# Fitting an antibody to ribosomal protein eL27

How can one binder cover oily side chains while also satisfying the polar groups beside them? This site on the large ribosomal subunit protein eL27 of jawed vertebrates offers leucines and a methionine along with asparagines, a histidine and exposed loop backbone.

Target sequence: MGKFMKPGKVVLVLAGRYAGRKGVIVKNIDDGTSDRPYSHALVAGIDRYPRKVTARMGKKKVAKRSKIKSFVKVYNYNHLMPTRYSVDIPLDKTVVNKDVFRDPALKRKARREAKVKFEERYKTGKNKWFFQKLRL

Starting antibody Fv: VH: QVQLVQSGAEVKKPGSSVKVSCKASGGIFLISFIHWVRQAPGQGLEWIGRILPLDDSTNYNQKFKGRATITADKSTSTAYMELSSLRSEDTAVYYCARLDTRGFDIFAYWGQGTLVTVSS VL: QIQLTQSPSSLSASVGDRVTITCSASSSVNYVYWYQQKPGKAPKAWIYYTKNLQSGVPSRFSGSGSGTDYTLTISSLQPEDFATYYCQQHASLPFTFGGGTKVEIK

Predicted complex (target, then binder):
């Protein structure tokens, strides 16, 4: 399990509010911590996926449909299924880290950092599978 | 509201096999592990194994070395546990169970149990 | 595999008594889960992550412990607490349960 939980790995969330969503490992903690005495990871993921766009759509409609709603959350490894996919989306780890959960303002900034970086990557056309909603 | 409904009681002879079903409703079947736990009369609880229906990945308690087979049918949202080469000590109530959907990893949802009696 | 040893295997106590059940692991597990089971019924989730009560569990129940040694305590035993209590580790496969502690009300 820990062998596959490395930064950049795409995971499927198995439990909680975001069950069925995909995320990326930001930081893995294989040996646990005193407050979380189990293997866990910080995950940044997609809550609301971008919608399909066509060549006939206007710029405003394309921009609206290309928006991503992100989440950041700490998960027990037992609530994550590693996929064969990895992404190299550069999240700023001074913004997206475990300490953000102590302060709602920091958590909002972390979600926005993930949102911005996911939208930038989505616009390049790379990592298409990550941005595609799974049918479960 | 997760619900697990199991097949009915069975009486089996030593050396035969039994296949117990567990129909799940609620939650997301594909990404929810289904676990199997048994309890012999007057005894404690014993974990048999689990399956993740999404990719059919399984884990088994080594005690059941090749005798237990856990499968899932995605089209009916039903998991199965088959135990072969039955012995009298396999007489037990067999439960399916699922973890709390909030991620607490405790068995919050249990089937009603299936009594399997192995007697000659 | 991690063995969980519960003590005592059974006990009898009066309504209002403080009851303590122990669960000892063969190696460190970091936390345990507790289940309550009444005759003829499936187990019920009771305490998760050593000390957190499931929804609907009365506040007279508490859990504590770390490493290899864990306890479940009922501060003032009630008649509805007649049941068998099981601890469980979910830290490593195979998942294992304690042998159970049967609590009888006198």
């Amino acid at each position: 399990m820990g062998k596959f939980m490395k930064p950049g790995k795409v995971v499927l969330v198995l439990a909680g509010r975001y069950a069925g969503r995909k995320g990326v490992i930001v930081k893995n903690i294989d040996d646990g911590t005193s407050d979380r005495p189990y293997s866990h990871a910080l995950v940044a993921g997609i809550d609301r996926y971008p919608r399909k766009v066509t060549a006939r759509m206007g710029k405003k409609k394309v921009a609206k449909r290309s928006k991503i709603k992100s989440f950041v959350k700490v998960y027990n490894y037992n609530h994550l299924m590693p996929t064969r996919y990895s992404v190299d989306i550069p999240l700023d780890k001074t913004v997206v880290n475990k300490d953000v959960f102590r302060d709602p303002a920091l958590k909002r900034k972390a979600r926005r950092e993930a949102k911005v970086k996911f939208e930038e990557r989505y616009k390049t056309g790379k990592n298409k599978w990550f941005f595609q909603k799974l049918r479960l | 509201q997760v619900q697990l409904v199991q097949s009915g009681a069975e009486v089996k002879k030593p050396g035969s096999s039994v296949k117990v079903s567990c129909k799940a409703s609620g939650g997301i079947f594909l990404i929810s592990f289904i676990h199997w736990v048994r309890q012999a009369p007057g005894q404690g609880l014993e974990w048999i194994g689990r399956i993740l229906p999404l990719d059919d990945s399984t884990n088994y308690n080594q005690k059941f070395k090749g005798r237990a087979t856990i499968t899932a049918d995605k089209s009916t949202s039903t998991a199965y546990m088959e135990l072969s080469s039955l012995r009298s000590e396999d007489t037990a109530v067999y439960y399916c169970a699922r973890l709390d959907t909030r991620g607490f990893d405790i068995f919050a949802y249990w089937g009603q149990g299936t009594l399997v009696t192995v007697s000659s | 595999q991690i063995q969980l040893t519960q003590s005592p295997s059974s006990l009898s106590a009066s309504v209002g008594d403080r009851v303590t059940i122990t669960c000892s692991a063969s190696s460190s597990v970091n936390y345990v889960y507790w289940y309550q089971q009444k005759p003829g019924k499936a187990p019920k989730a009771w305490i998760y992550y050593t000390k957190n009560l499931q929804s609907g569990v009365p506040s007279r129940f508490s859990g504590s412990g770390s490493g290899t040694d864990y306890t479940l305590t009922i501060s003032s035993l009630q008649p509805e607490d007649f049941a068998t209590y099981y601890c469980q580790q979910h830290a490593s496969l195979p998942f294992t349960f304690g042998g159970g502690t049967k609590v009888e009300i006198k």

All complexes here are computer models, and all outcomes are predictions drawn from them rather than measurements. H: and L: mark the antibody's heavy and light chains, and residues without a prefix belong to the target. Numbering is sequential along each chain. Each mutant is built on the best design so far and compared with it.

## L:N30G

Problem: In CDR-L1, L:N30 rests against P37 and hydrogen-bonds to its backbone. What happens when the side chain is removed?

Solution: The mutant is superior by the score and is carried forward. Glycine makes no steady target contact, so the contacts do not explain the gain.

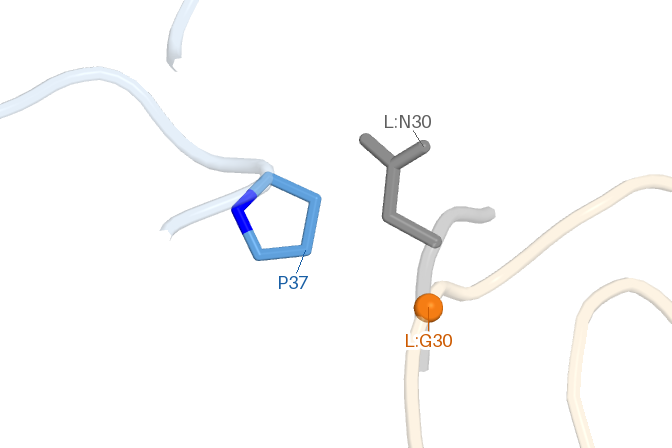
L:N30G beside P37, with the old side chain gray, the new residue orange and target residues blue. Throughout, dashed lines are the polar contacts of just the one model drawn; the text follows the consensus of the predictions, so the two can differ.

## H:I31F and H:G103T

Problem: H:I31 in CDR-H1 touches L14, A19 and L136, while the backbone of H:G103 in CDR-H3 hydrogen-bonds to H79. How do larger residues fare?

Solution: By the score, they are far inferior. The model finds no reliable placement for the antibody. Crowding by the ring or lost backbone flexibility could be responsible.

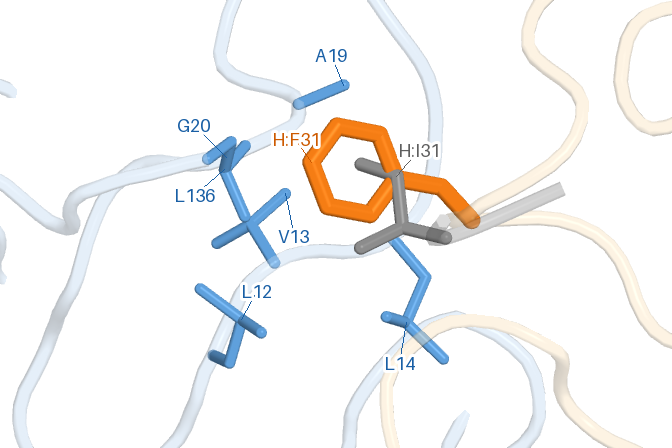
H:I31F among target residues L12, L14, A19 and L136.

## H:I31V

Problem: Valine keeps the branching of H:I31 but offers L14, A19 and L136 one carbon fewer. What does this replacement do alone?

Solution: It is far inferior by the score, leaving the binding arrangement uncertain. Isoleucine's full reach probably helps seat the loop on this hydrophobic patch.

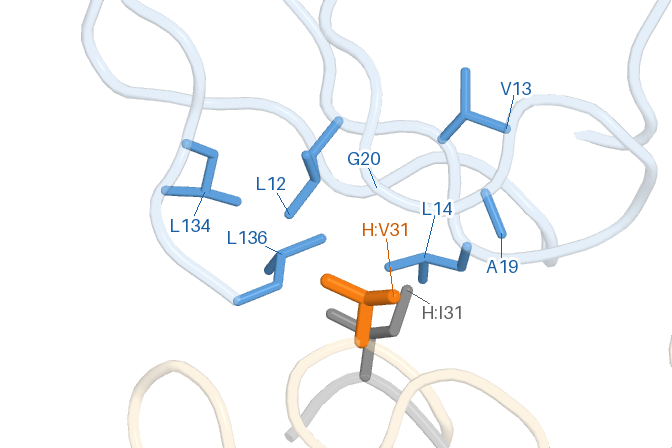
H:I31V with target residues L12, L14, A19 and L136.

## H:D55F, L:Y31S and L:H90N

Problem: H:D55 in CDR-H2 lies against M81. Neither L:Y31 in CDR-L1 nor L:H90 in CDR-L3 currently has a steady target contact. What follows from replacing all three?

Solution: This mutant is far superior by the score and becomes the best design so far. H:F55 meets L12 and M81, the L:N90 backbone hydrogen-bonds to N78, and L:S31 grazes P37. Nearby, H:F33 gains L14 and M81, while H:I31 leaves L14 and H:D105 loses its bond to H79. A ring plausibly suits the oily surface better than a carboxylate, which is costly to strip of water, but the replacements' contributions cannot be separated.

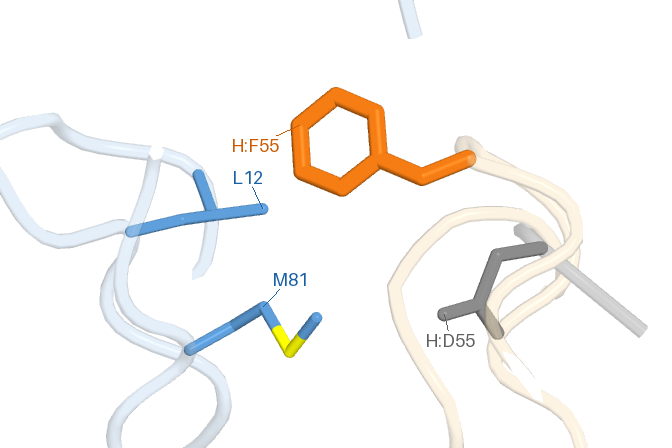
H:D55F beside target residues L12 and M81.

## H:L30Y, H:L99W and L:S31A

Problem: H:L30 in CDR-H1 leans on L136, H:L99 in CDR-H3 brushes N78 and H79, and L:S31 grazes P37. How do two aromatics and an alanine compare?

Solution: The combination is far inferior by the score and yields no dependable complex. The rings may demand more room than the leucines leave.

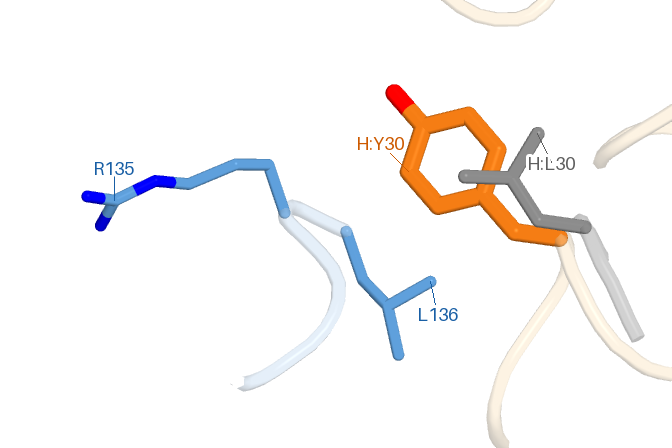
H:L30Y near target residues R135 and L136.

## H:D105S and L:A91K

Problem: H:D105 in CDR-H3 hydrogen-bonds to N76 and N78, while L:A91 in CDR-L3 has no steady target partner. What comes of removing an acid and adding a base?

Solution: The result is superior by the score, and both replacements are kept. H:S105 hydrogen-bonds to N78 and, through its backbone, to H79. H:L99 settles against H79 and L:N90 adds a bond to N78, although H:G103 loses its bond to H79. L:K91 only brushes D31. Serine may fit this polar spot more closely, though lysine's charge could also contribute.

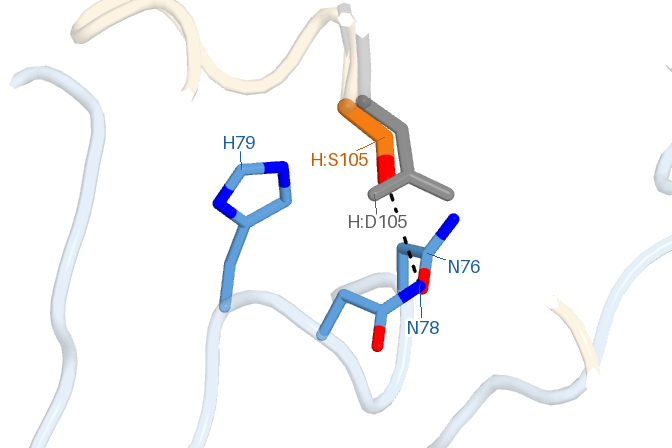
H:D105S with target residues N76, N78 and H79.

## H:I31R and H:L52F

Problem: H:I31 now contacts L12, A19 and L136, and H:L52 in CDR-H2 contacts M81. What do arginine and phenylalanine do here?

Solution: They prove far inferior by the score, with no trustworthy binding geometry. Placing a charge among leucines is a likely cost, and the ring may add crowding.

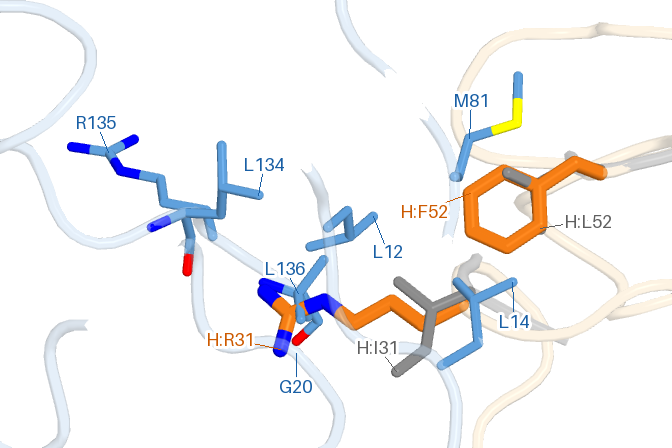
H:I31R and H:L52F laid onto the earlier design's pose, near L12, L14, M81 and L136.

## H:S105R, L:G30F and L:Y49I

Problem: H:S105 bonds to N78 and H79, and L:G30 skims P37. In CDR-L2, L:Y49 lies against Y38 and hydrogen-bonds to N76. How does this triple replacement fare?

Solution: By the score it is far inferior, and the antibody cannot be placed reliably. Arginine and phenylalanine may be too bulky, while isoleucine cannot supply tyrosine's hydrogen bond.

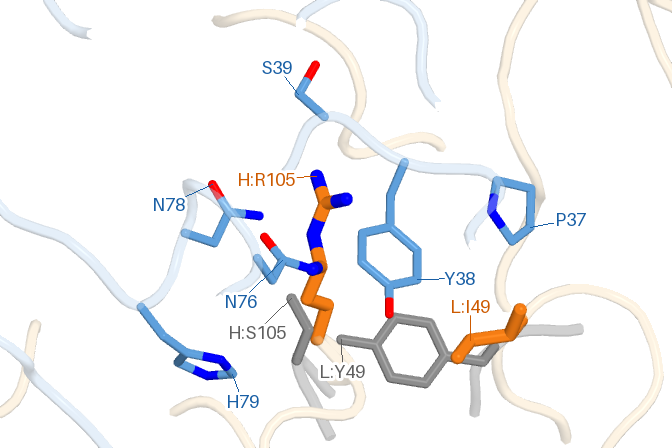
H:S105R and L:Y49I near target residues Y38, N76, N78 and H79.

## H:S105E, L:V29N and L:N90G

Problem: H:S105 and L:N90 both hydrogen-bond to N78, and L:V29 in CDR-L1 lightly touches P37. What happens when all three change?

Solution: The mutant is far inferior by the score. H:E105 bonds to N76 in place of N78 and H79, L:G90 keeps only the backbone bond to N78, and L:N29 has no steady contact. Thinning the network around N78 is a plausible cause.

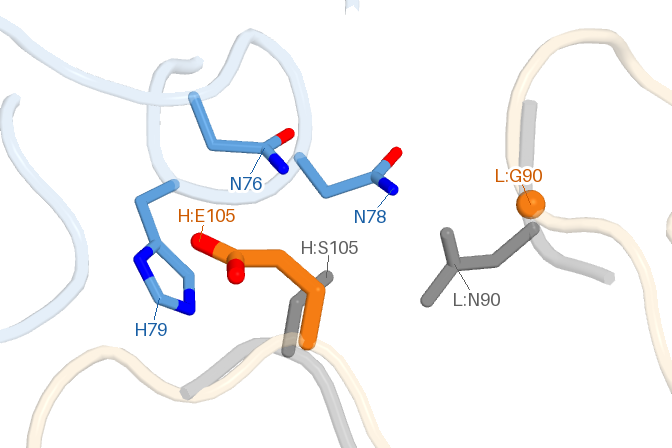
H:S105E and L:N90G around target residues N76, N78 and H79.

## H:I31L, H:R102K and H:F104G

Problem: H:I31 sits against L12, A19 and L136. In CDR-H3, H:R102 grazes A15 and G16, and H:F104 grazes H79. What do two conservative replacements and a glycine bring?

Solution: Together they are inferior by the score. H:L31 keeps isoleucine's partners and adds G20, and L:K91 forms a salt bridge with D31. However, H:T101 loses its backbone bond to G16 and H:L99 leaves H79, suggesting a less well supported CDR-H3.

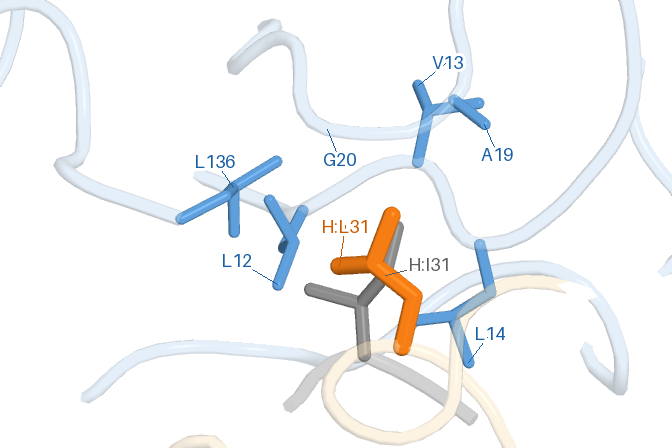
H:I31L among target residues L12, A19, G20 and L136.

## H:F55E and L:N90Q

Problem: H:F55 covers M81, and L:N90 bonds to N78 through both backbone and side chain. How do an acid and a longer amide compare?

Solution: The pair is inferior by the score. H:E55 has no steady contact, and L:Q90 keeps only a side-chain bond to N78. Either loss could outweigh the salt bridge gained between L:K91 and D31.

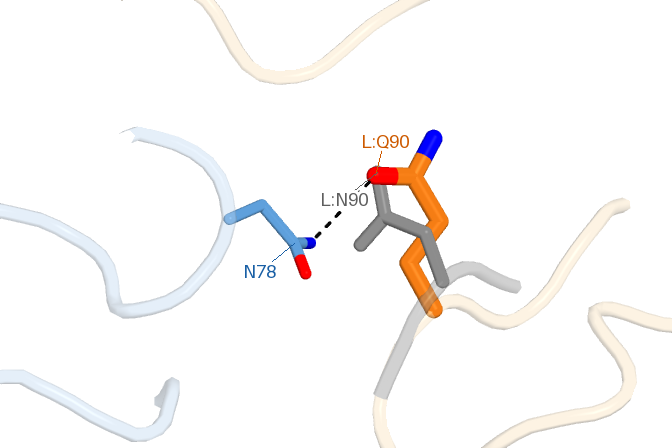
L:N90Q beside target residue N78.

## H:L30V and L:Y33Q

Problem: H:L30 contacts L136, while L:Y33 in CDR-L1 just reaches N76. What is the effect of making both smaller?

Solution: By the score, this mutant is inferior. H:V30 still meets L136, but H:I28 no longer does. L:Q33 has no steady contact, and the backbone bond to H79 passes from H:S105 to H:G103. The larger residues may help position their neighbors.

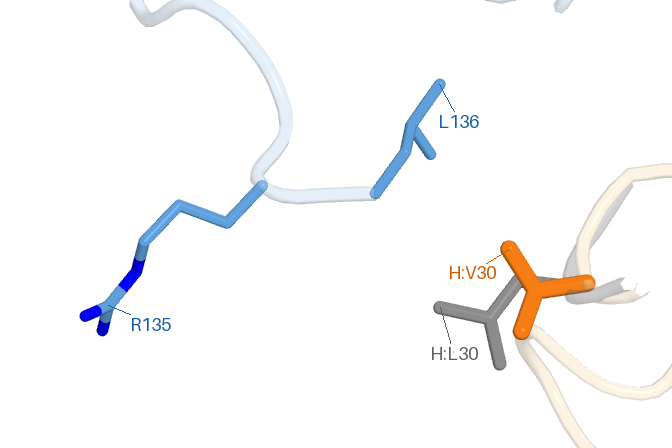
H:L30V near target residues R135 and L136.

## H:S105H

Problem: H:S105 hydrogen-bonds to N78 and H79 and rests against the latter. How does histidine, also polar, perform there?

Solution: It is far inferior by the score. H:H105 touches N78 but makes neither bond, and H:L99 loses H79. This lone replacement shows that the position matters, probably because a small side chain lets the loop approach closely. The arginine and glutamate mutants fit that reading.

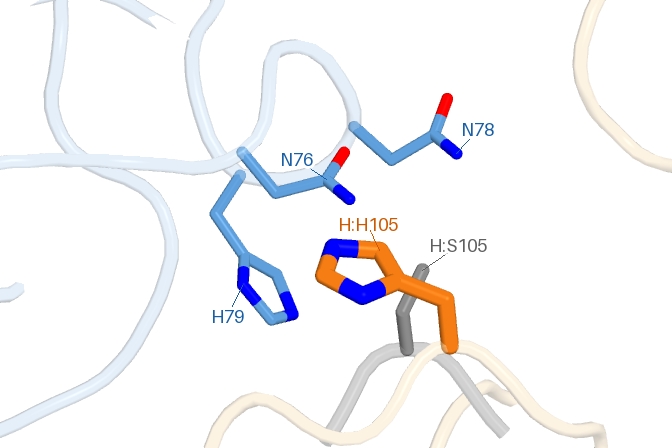
H:S105H with target residues N76, N78 and H79.

## H:R102S and L:S31Y

Problem: H:R102 skims A15 and G16, and L:S31 now hydrogen-bonds to the P37 backbone. What if the first shrinks and the second returns to tyrosine?

Solution: The outcome is far inferior by the score. H:S102 has no steady contact, and L:Y31 trades the hydrogen bond for packing against P37 and Y38. Both H:S105 and L:N90 lose side-chain bonds to N78, so the new packing may come at the expense of polar alignment.

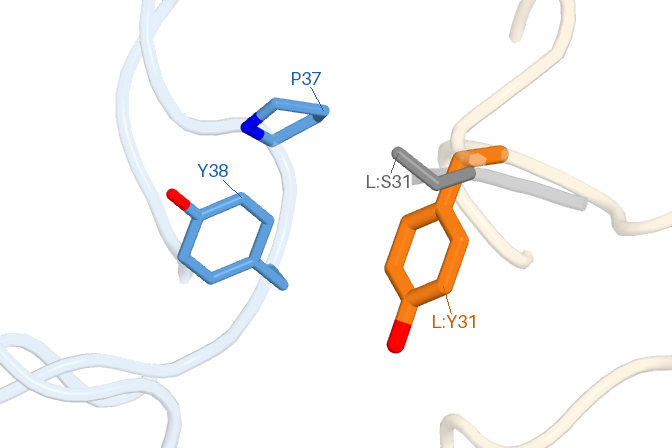
L:S31Y beside target residues P37 and Y38.

## H:I31V, H:L52I and L:Y49W

Problem: H:I31 touches L12, A19 and L136, H:L52 touches M81, and L:Y49 engages Y38 and N76. How do close chemical relatives fare?

Solution: They are far inferior by the score. H:V31 exchanges A19 for G20, H:I52 adds L14, and L:W49 keeps Y38 without bonding to N76. H:S105 also loses its bond to N78. The altered bonds may matter, and valine alone was already costly in an earlier design.

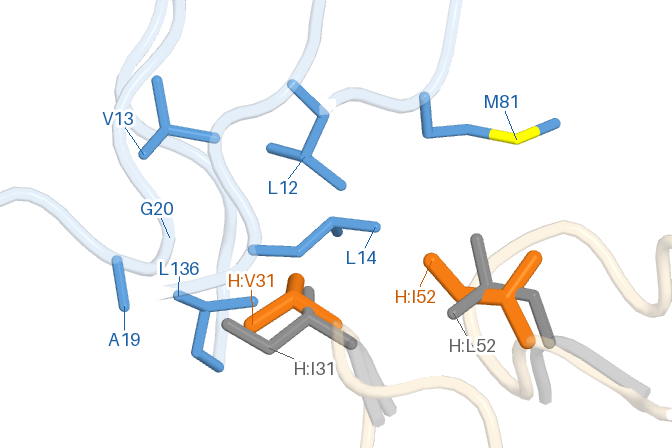
H:I31V and H:L52I among target residues L12, L14, A19, G20, M81 and L136.

## H:G103H and L:G30Y

Problem: H:G103 lightly touches A15 and H79, as L:G30 does P37. What happens when both glycines receive rings?

Solution: By the score, the mutant is far inferior. L:Y30 meets D31, P37 and Y38, while H:H103 only grazes K73 and H79. H79 loses its contact with H:L99 and its bond to the H:S105 backbone, suggesting that added bulk displaces CDR-H3.

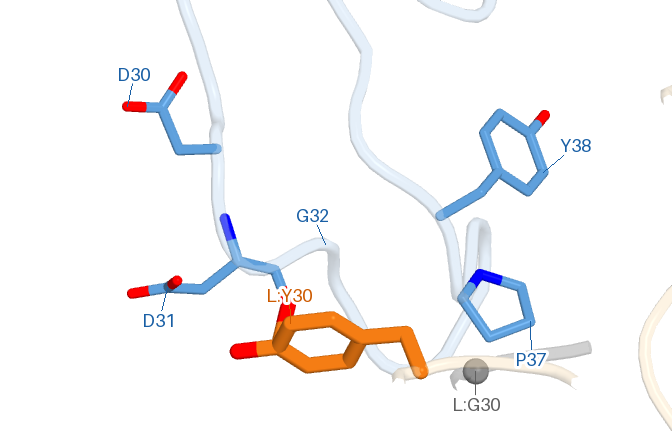
L:G30Y near target residues D31, P37 and Y38.

## H:L30Y, H:F104Y and L:F95T

Problem: H:L30 rests on L136, H:F104 brushes H79, and L:F95 in CDR-L3 brushes N78. What do two tyrosines and a threonine change?

Solution: This set is far inferior by the score. The tyrosines keep the old contacts, but L:T95 has no steady partner. H:I28 loses L136, H:I31 loses L12, and L:N90 loses its side-chain bond to N78. The cost may therefore come indirectly, through shifted neighbors.

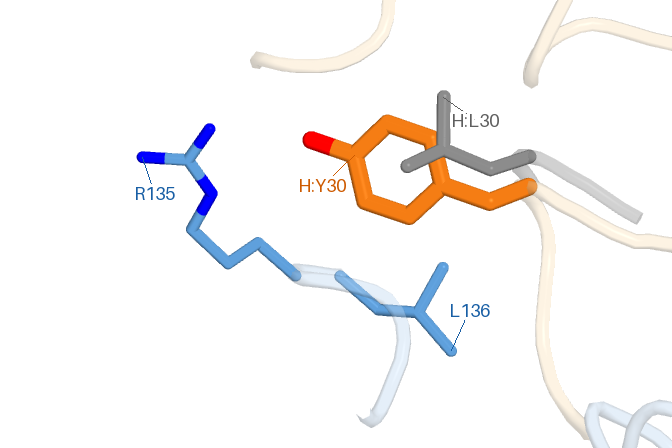
H:L30Y beside target residues R135 and L136.

## The resulting design

The best design overall carries H:D55F, H:D105S, L:N30G, L:Y31S, L:H90N and L:A91K. It is far superior to the start by the score, and its interface is predicted with confidence.

Final sequence: VH: QVQLVQSGAEVKKPGSSVKVSCKASGGIFLISFIHWVRQAPGQGLEWIGRILPLFDSTNYNQKFKGRATITADKSTSTAYMELSSLRSEDTAVYYCARLDTRGFSIFAYWGQGTLVTVSS VL: QIQLTQSPSSLSASVGDRVTITCSASSSVGSVYWYQQKPGKAPKAWIYYTKNLQSGVPSRFSGSGSGTDYTLTISSLQPEDFATYYCQQNKSLPFTFGGGTKVEIK

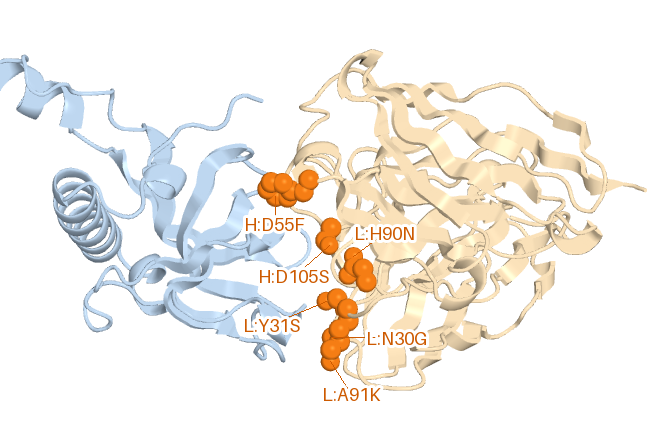
The whole final complex, with the target pale blue, the binder pale orange and side chains that differ from the start as orange spheres.

## What does this target want from a binder?

Over the hydrophobic patch, the predictions favor closely fitted nonpolar side chains. H:I31 covers L12, A19 and L136, joined at L136 by H:I28, H:L30 and H:L54. H:F33, H:L52 and H:F55 gather around M81, with H:F33 also reaching L14.

Over the polar part, they favor well-placed hydrogen bonds: a small serine at H:105 for N78 and H79, asparagine at L:90 for N78, and tyrosine at L:49 to bond with N76 while touching Y38. H:L99 lies against H79, the H:T101 backbone pairs with G16, and small residues at L:30 and L:31 suit the edge near P37.

The predictions argue most directly against shortening H:I31 to valine or enlarging H:S105 to histidine. Combined replacements also caution against charges on the hydrophobic patch and rings in place of the loop glycines. Extra contacts at the rim are not favored when they come with lost bonds to N78 or H79.